# Mutations in a nanobody directed at a Streptomyces WhiB family regulator

The nanobody (VHH) described here covers a mostly helical surface of a WhiB family transcriptional regulator from Streptomyces. Arginine and lysine make much of this surface positive, and leucine and glycine provide small nonpolar patches between the charges. The structures and all effects on binding come from a structure prediction model and are best read as plausible estimates, since nothing has been measured.

Target sequence: MSETRGIATAQMPNWRTLAACADVVDPDVMFPKPSDAAGTARAKAVCSHCPVRDLCLADALADEGGKTKDRRHGVLGGLTPAQRYGLYNRLRMRQKKQAAA

Starting nanobody: QVQLVESGGGLVQPGRSLRLSCAASGYDVDYLDLAWYRQAPGKQRELVASIDISDTIKYADSVKGRFTISRDNGKNTVYLQMNSLKPEDTAVYYCNVDNGLYWGQGTQVTVSS

The two are predicted to dock like this:
């Protein structure tokens, strides 16, 4: 298991404590309704300054796997559930084309 | 913050072509939903073309077959290639990110003989 005592350890929950959204007083800020453009903008603004944004996105995609967009939640890594589902589909289609070539 | 700068507009004769560019900064275009809108005088802004993060492309019926949206990740730029231009294409064209979250300043396209 993670036996290292380094500042950022292998449970890597330490990277989540570095996230810009960890300091948000109301955590629902990161979960705007899909129709809430202003709420979505606020959530994305939080992510735009996040030092671990890319890790957050990668972790979200790995955790969500092949879930449809209605099974994904919140703005993570700067992307909405619909955008993460779209990115997942794009990556799948690139893999299929490369395998067929 | 995403900043968008359009260029490539101008005055052209009917039947000619123009290519609009929208240079983005502050975010990688590969992770954005991208669109071109246009607004003619006295009319509402309308969607012209879009390419979303899943690579799904849509066009307004009035431009289908004549206009092509694309992006170049190396230049962090989205393009609108406009062929067979008609007077009714005259408008200010706006680059848009993430379904209205960010807008460029617009570039004027005028098609007139």
């Amino acid at each position: 298991m993670s036996e290292t005592r380094g500042i950022a350890t292998a449970q890597m929950p330490n990277w989540r404590t570095l996230a810009a959204c960890a300091d948000v007083v109301d955590p629902d800020v990161m979960f705007p309704k899909p129709s809430d453009a202003a709420g979505t903008a606020r959530a994305k603004a939080v992510c735009s300054h996040c030092p671990v944004r890319d890790l957050c996105l990668a972790d979200a995609l790995a955790d969500e796997g092949g879930k449809t967009k209605d099974r994904r939640h919140g703005v993570l890594g700067g992307l909405t559930p619909a955008q993460r589902y779209g990115l997942y589909n794009r990556l799948r289609m690139r893999q299929k084309k490369q395998a067929a070539a | 913050q995403v900043q968008l700068v359009e260029s490539g507009g101008g005055l052209v004769q009917p039947g000619r072509s123009l290519r609009l560019s929208c240079a983005a900064s502050g975010y990688d275009v590969d992770y954005l939903d991208l669109a071109w809108y246009r607004q003619a005088p006295g009319k509402q802004r309308e969607l012209v073309a879009s390419i979303d993060i899943s690579d799904t492309i849509k066009y307004a019926d009035s431009v289908k077959g004549r206009f092509t949206i694309s992006r170049d990740n190396g230049k962090n730029t989205v393009y609108l290639q406009m062929n067979s231009l008609k007077p009714e294409d005259t408008a200010v064209y706006y680059c848009n990110v993430d379904n209205g979250l960010y807008w460029g300043q617009g570039t004027q396209v005028t098609v007139s003989s």

Residues are numbered sequentially along each chain, without an antibody numbering scheme. Every mutation is in the binder, and each trial is made on and compared with the template, meaning the best design so far.

## Trial 1: S54Y

S54Y is predicted to make the binder stick to the target much less tightly. In CDR2, S54 lies against target G86, where the absence of a side chain lets the binder come close to the helix. The variant has no reliable docked position, presumably because a tyrosine ring cannot fit so small a space. The starting design remains the template.

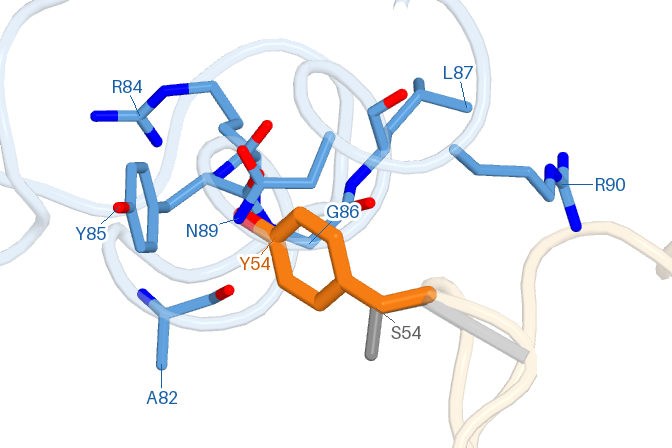
S54Y overlaid on the template's pose near target G86, L87 and R90, with the old side chain gray, the new one orange and target residues blue. The close-ups each come from a single predicted structure, whose polar contacts are dashed; the discussion ignores those that don't recur across predictions.

## Trial 2: Y27L/L101I

The binder is altered by Y27L/L101I, and its predicted grip is greatly loosened. In the template, Y27 of CDR1 rests on target R53, and L101 of CDR3 on target A41 and K44. One mutation removes an aromatic face from the arginine, while the other moves a branch closer to the binder's backbone. The variant cannot be placed with confidence, and either change could be responsible. Neither is kept.

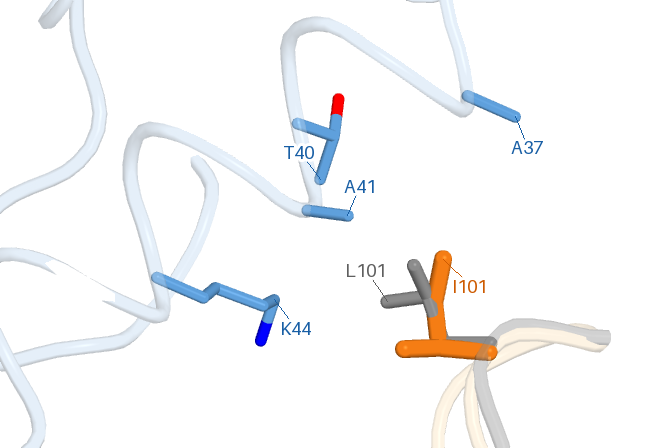
L101I overlaid on the template's pose, beside target A41 and K44.

## Trial 3: S54P/D98E

Much weaker binding is computed for S54P/D98E. D98, in CDR3, normally forms a salt bridge with target K44 and a hydrogen bond to target Q83. Glutamate preserves the charge but may overreach these partners, and proline may distort CDR2 beside target G86. No dependable pose emerges to separate these possibilities, and both mutations are dropped.

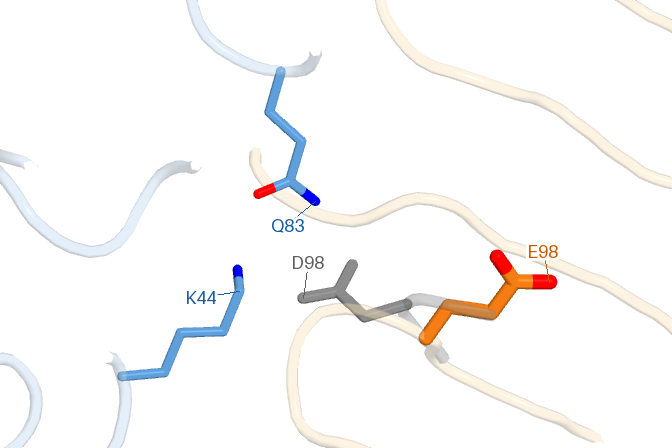
D98E overlaid on the template's pose, with target K44 and Q83.

## Trial 4: Y31L

Put simply, Y31L makes the modelled binder hold the target more tightly. This CDR1 position touches target L87 both before and after the change, so no new partner accounts for the gain. A compact aliphatic side chain may fit against the target's leucine better than a large ring with a polar tip. Y31L enters the template.

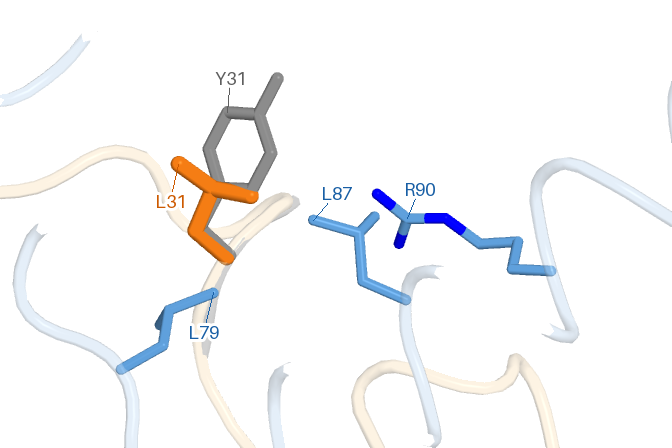
Y31L with target L79, L87 and R90.

## Trial 5: D55Q/D98H

With D55Q/D98H, the binder's expected hold on the target is sharply reduced. In the current template, D55 of CDR2 lies along target R90 and pairs with its charge, while D98 pairs with target K44. Removing both carboxylates from a positive surface plausibly explains why the variant finds no convincing position, although their separate shares are unknown. The template is unchanged.

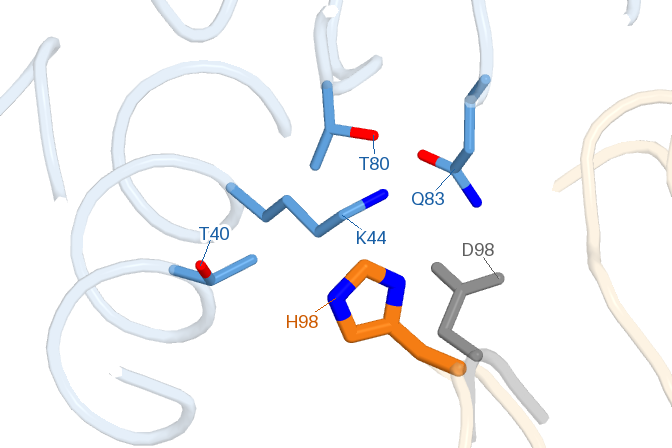
D98H overlaid on the template's pose, near target K44 and Q83.

## Trial 6: S54R

The computed result for S54R is far weaker binding. The serine's close approach to target G86 gives way to an uncertain pose. Arginine would also bring positive charge near target R90, but neutral tyrosine fares badly here too, so bulk is the simpler shared explanation. S54 is retained.

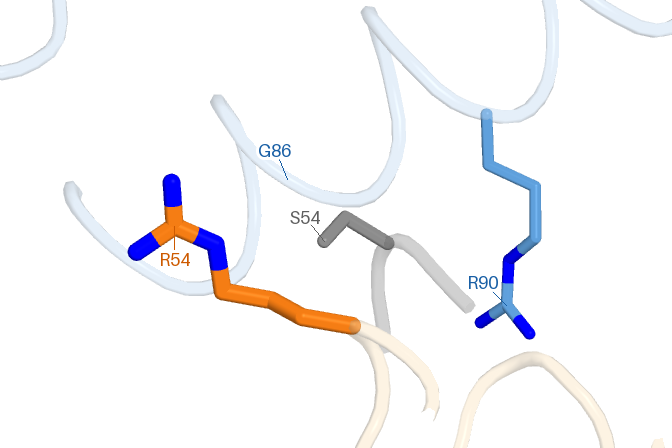
S54R with target G86 and R90.

## Trial 7: I53L

I53L leaves the binder sticking about as tightly as before in the prediction. I53, in CDR2, nestles among target L79, Q83, G86 and L87, and its backbone hydrogen-bonds to target R90. Leucine keeps that bond and the contacts with L79 and Q83, but loses those with G86 and L87. The site appears to accept either branched hydrophobic residue, and the template keeps isoleucine.

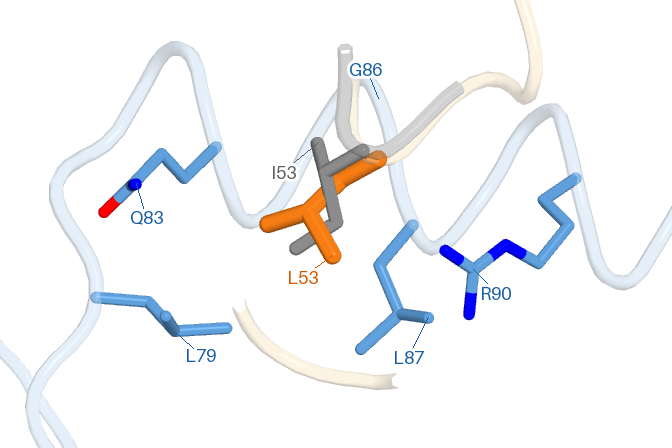
I53L among target L79, Q83, G86, L87 and R90.

## Trial 8: Y27F

The binder is altered by Y27F, and its modelled grip stays about as it was. In the template, Y27 lies on target R53 and donates a hydrogen bond to the backbone of target G77. Phenylalanine gives up this bond, stays on R53 and also touches target G78 and L79. The added packing may offset the missing hydroxyl. The mutation is not adopted.

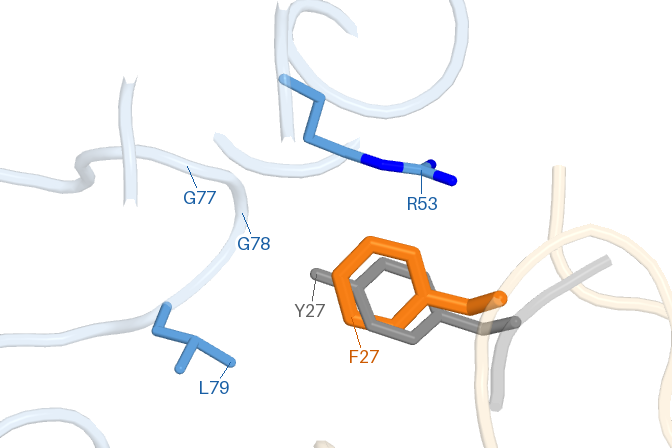
Y27F beside target R53 and loop residues G77, G78 and L79.

## Trial 9: D52N

Weaker binding is computed for D52N. Neither residue at this CDR2 position makes a persistent contact with the target, so the contacts do not explain the loss. An indirect effect on the shape of the loop is possible. The template keeps D52.

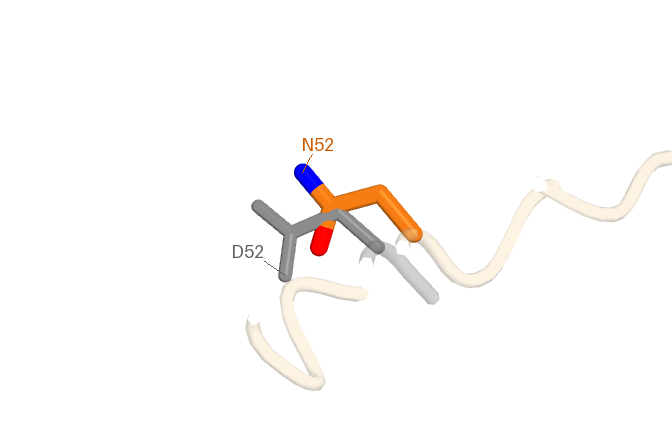
D52N, with no target residue close enough to be drawn.

## Trial 10: G26F/Y27E

G26F/Y27E is expected to leave the binder sticking about as well as before. Position 26 in CDR1 only grazes target R53, whether it is glycine or phenylalanine. E27 forms a salt bridge with R53 in place of the tyrosine's packing and its hydrogen bond to target G77. The binder's framework R71 also no longer lies near the like charge of target R94. Gains and losses may cancel, and the pair is not carried forward.

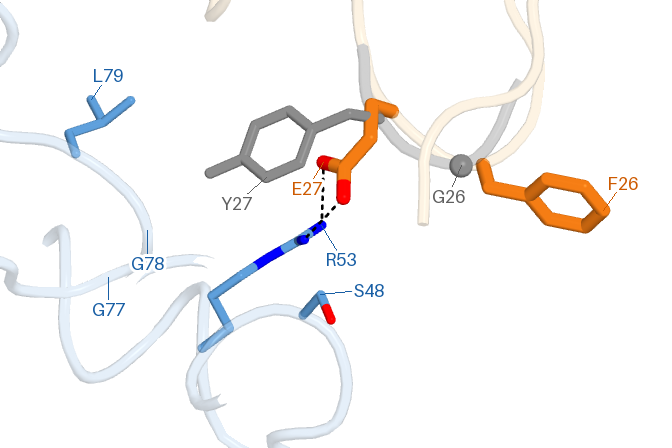
G26F/Y27E near target S48, R53, G77, G78 and L79.

## Trial 11: D98N

The binder carries D98N alone, and its predicted grip is much looser. Asparagine is close to aspartate in size and could still hydrogen-bond to target Q83, but it cannot form the salt bridge with target K44. The variant has no trustworthy pose, which suggests that the charge matters. The aspartate stays.

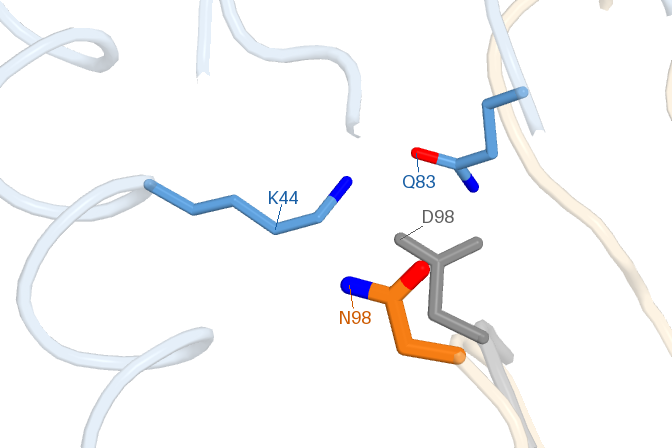
D98N overlaid on the template's pose, with target K44 and Q83.

## Trial 12: I53R

For I53R, the computation gives much weaker binding. A long, charged side chain replaces the isoleucine that sits against target L79 and L87, close to target R90. The model cannot settle on a docked arrangement, probably because arginine suits neither the shape nor the nonpolar character of this site. The mutation is discarded.

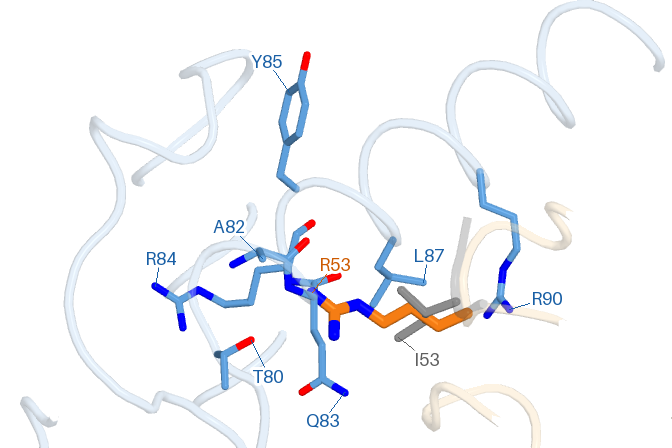
I53R overlaid on the template's pose, near target Q83, L87 and R90.

## Trial 13: Y27R

Y27R is predicted to make the binder stick more tightly. Like tyrosine, R27 lies against target R53 and hydrogen-bonds to the backbone of target G77, and it adds a salt bridge with target D54. That pairing seems to outweigh the nearby like charge of R53, showing that a mostly positive surface can still offer a place for arginine. Elsewhere, the binder's D30 and D33 gain packing against target R90 and Q83, respectively, while its D55 loses the salt bridge with R90. Y27R joins Y31L in the template.

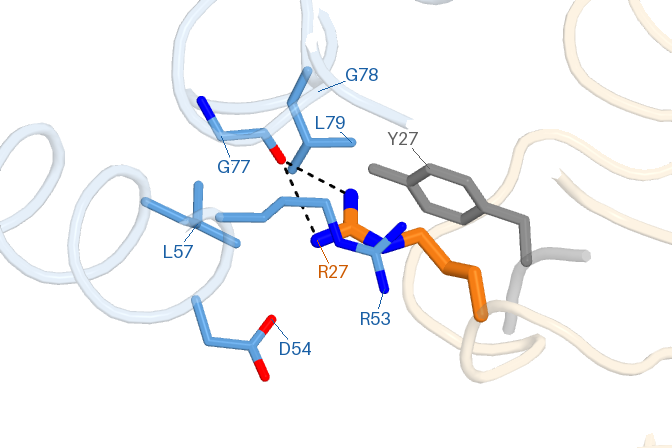
Y27R with target R53, D54, L57 and G77.

## Trial 14: R27S

The binder is altered by R27S, which loosens its computed grip. The arginine's contacts with target R53, D54 and G77 all disappear, and serine makes no lasting contact in their place. It is probably too short to reach this part of the surface. R27 is retained.

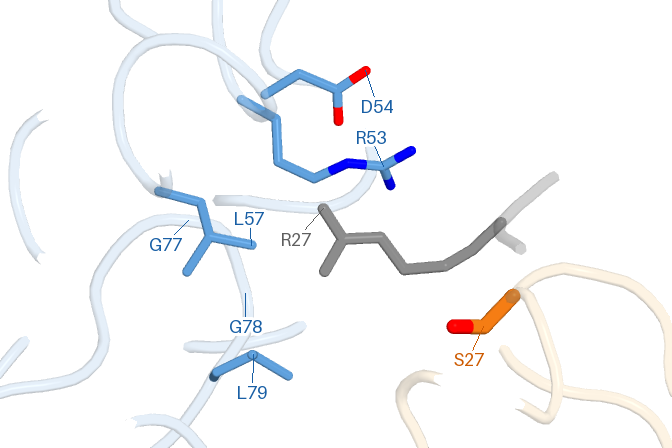
R27S near target R53, D54 and G77.

## Trial 15: I53M

Far weaker binding is computed for I53M. Methionine is hydrophobic, yet the variant has no well-defined pose in which to assess the isoleucine's former contacts around target L79 and L87. With leucine tolerated and arginine not, the site seems to need a compact, branched side chain, and hydrophobicity alone appears insufficient. I53 stays.

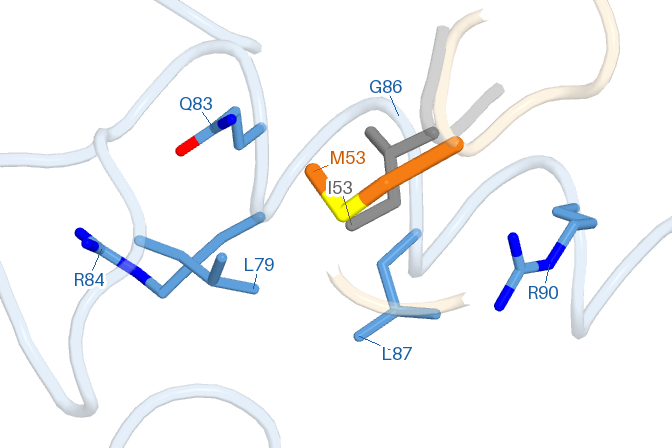
I53M overlaid on the template's pose, among target L79, Q83, G86, L87 and R90.

## Trial 16: G26W/D52L

Together, G26W/D52L make the binder stick more tightly in the model. Position 26 hydrogen-bonds to target R53 through its backbone both before and after, and position 52 still has no stable contact. Elsewhere, the binder's D55 gains a salt bridge with target R94, and its I53 loses contact with target G86. A small shift of the loops may underlie the gain, but neither mutation can be credited alone. Both enter the template.

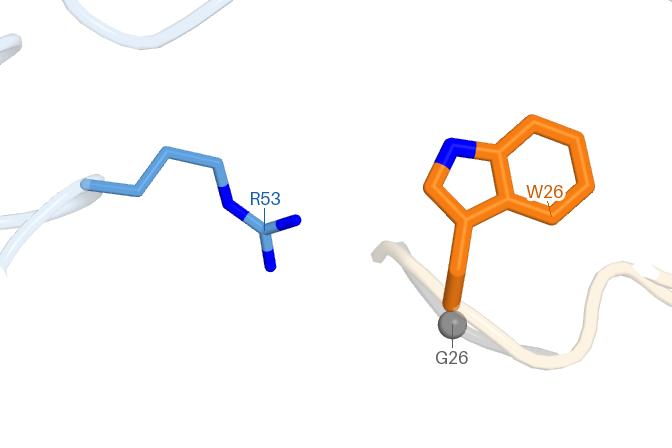
G26W beside target R53.

## Trial 17: D55W

After D55W, the binder's predicted hold is greatly weakened. D55 rests on target R90 and forms the salt bridge with target R94. Tryptophan could in principle stack on an arginine, but the variant yields no credible pose. Loss of the negative charge, which also occurs in D55Q/D98H, is a likely cause, and bulk may contribute. D55 is kept.

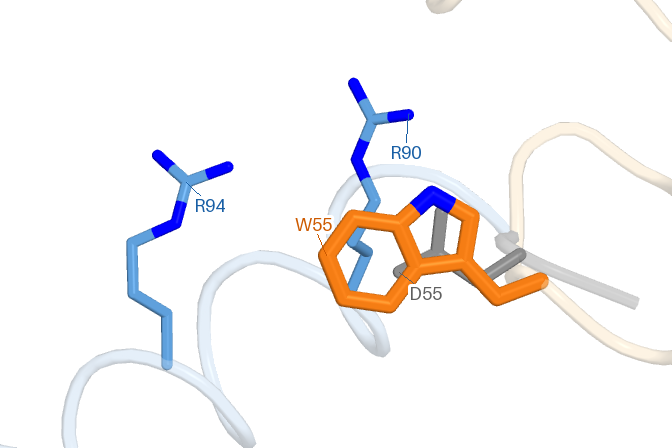
D55W with target R90 and R94.

## Trial 18: L31M/D33P

The calculation gives much weaker binding for L31M/D33P. By this stage L31 touches target L57 as well as L87, and D33, also in CDR1, lies against target Q83 and hydrogen-bonds to it. Methionine changes the shape of the hydrophobic contact, while proline removes the hydrogen-bonding side chain and constrains the backbone. The complex is too uncertain to show which matters more, and neither is adopted.

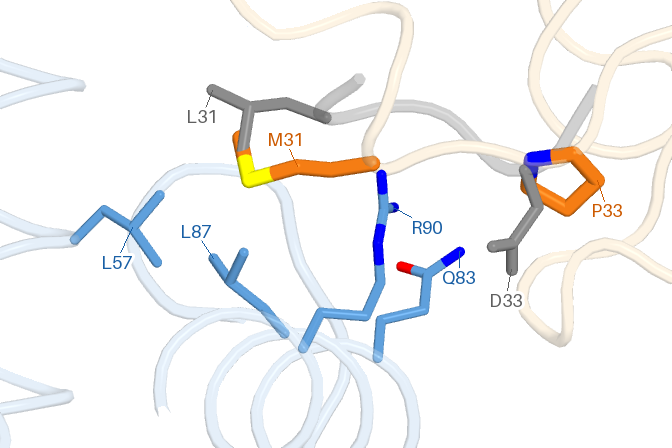
L31M/D33P with target L57, Q83, L87 and R90.

## The resulting design

The best design overall is the template from trial 16, carrying G26W/Y27R/Y31L/D52L. It is predicted to bind far better than the starting nanobody, although its interface is modelled with only moderate confidence.

Final sequence: QVQLVESGGGLVQPGRSLRLSCAASWRDVDLLDLAWYRQAPGKQRELVASILISDTIKYADSVKGRFTISRDNGKNTVYLQMNSLKPEDTAVYYCNVDNGLYWGQGTQVTVSS

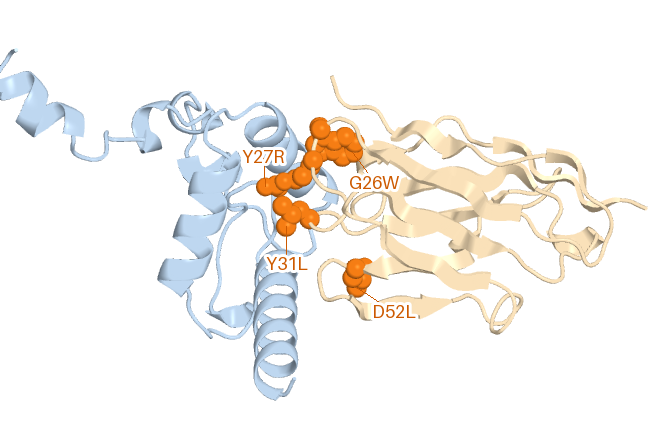
The whole final complex, with the target pale blue, the binder pale orange and side chains that differ from the start shown as orange spheres.

## What this target wants from a binder

The predictions favor a hydrophobic center flanked by acidic residues. At the center, binder position 31 does better with leucine than tyrosine against target L87. Position 53 needs a branched hydrophobic residue, isoleucine or leucine, beside target L79 and Q83, and position 54 appears to need a small one, such as serine, against target G86.

Around this center, the favored design keeps D98 paired with target K44 and Q83, and D55 beside target R90 and R94. Binder D30 also engages R90, D33 engages Q83, and L101 covers target A41 and K44, though these three are not tested individually. Position 27 does best with arginine, which reaches target D54 and the G77 backbone, while aromatic residues are workable there. W26 and L52 are supported only as a pair.

The predictions argue against bulk at position 54, long unbranched side chains at 53, serine at 27, asparagine at 52, and removal of the aspartate at 55 or 98. Even conservative changes such as D98N and I53M carry a large predicted cost, so both charge and shape need to match this surface.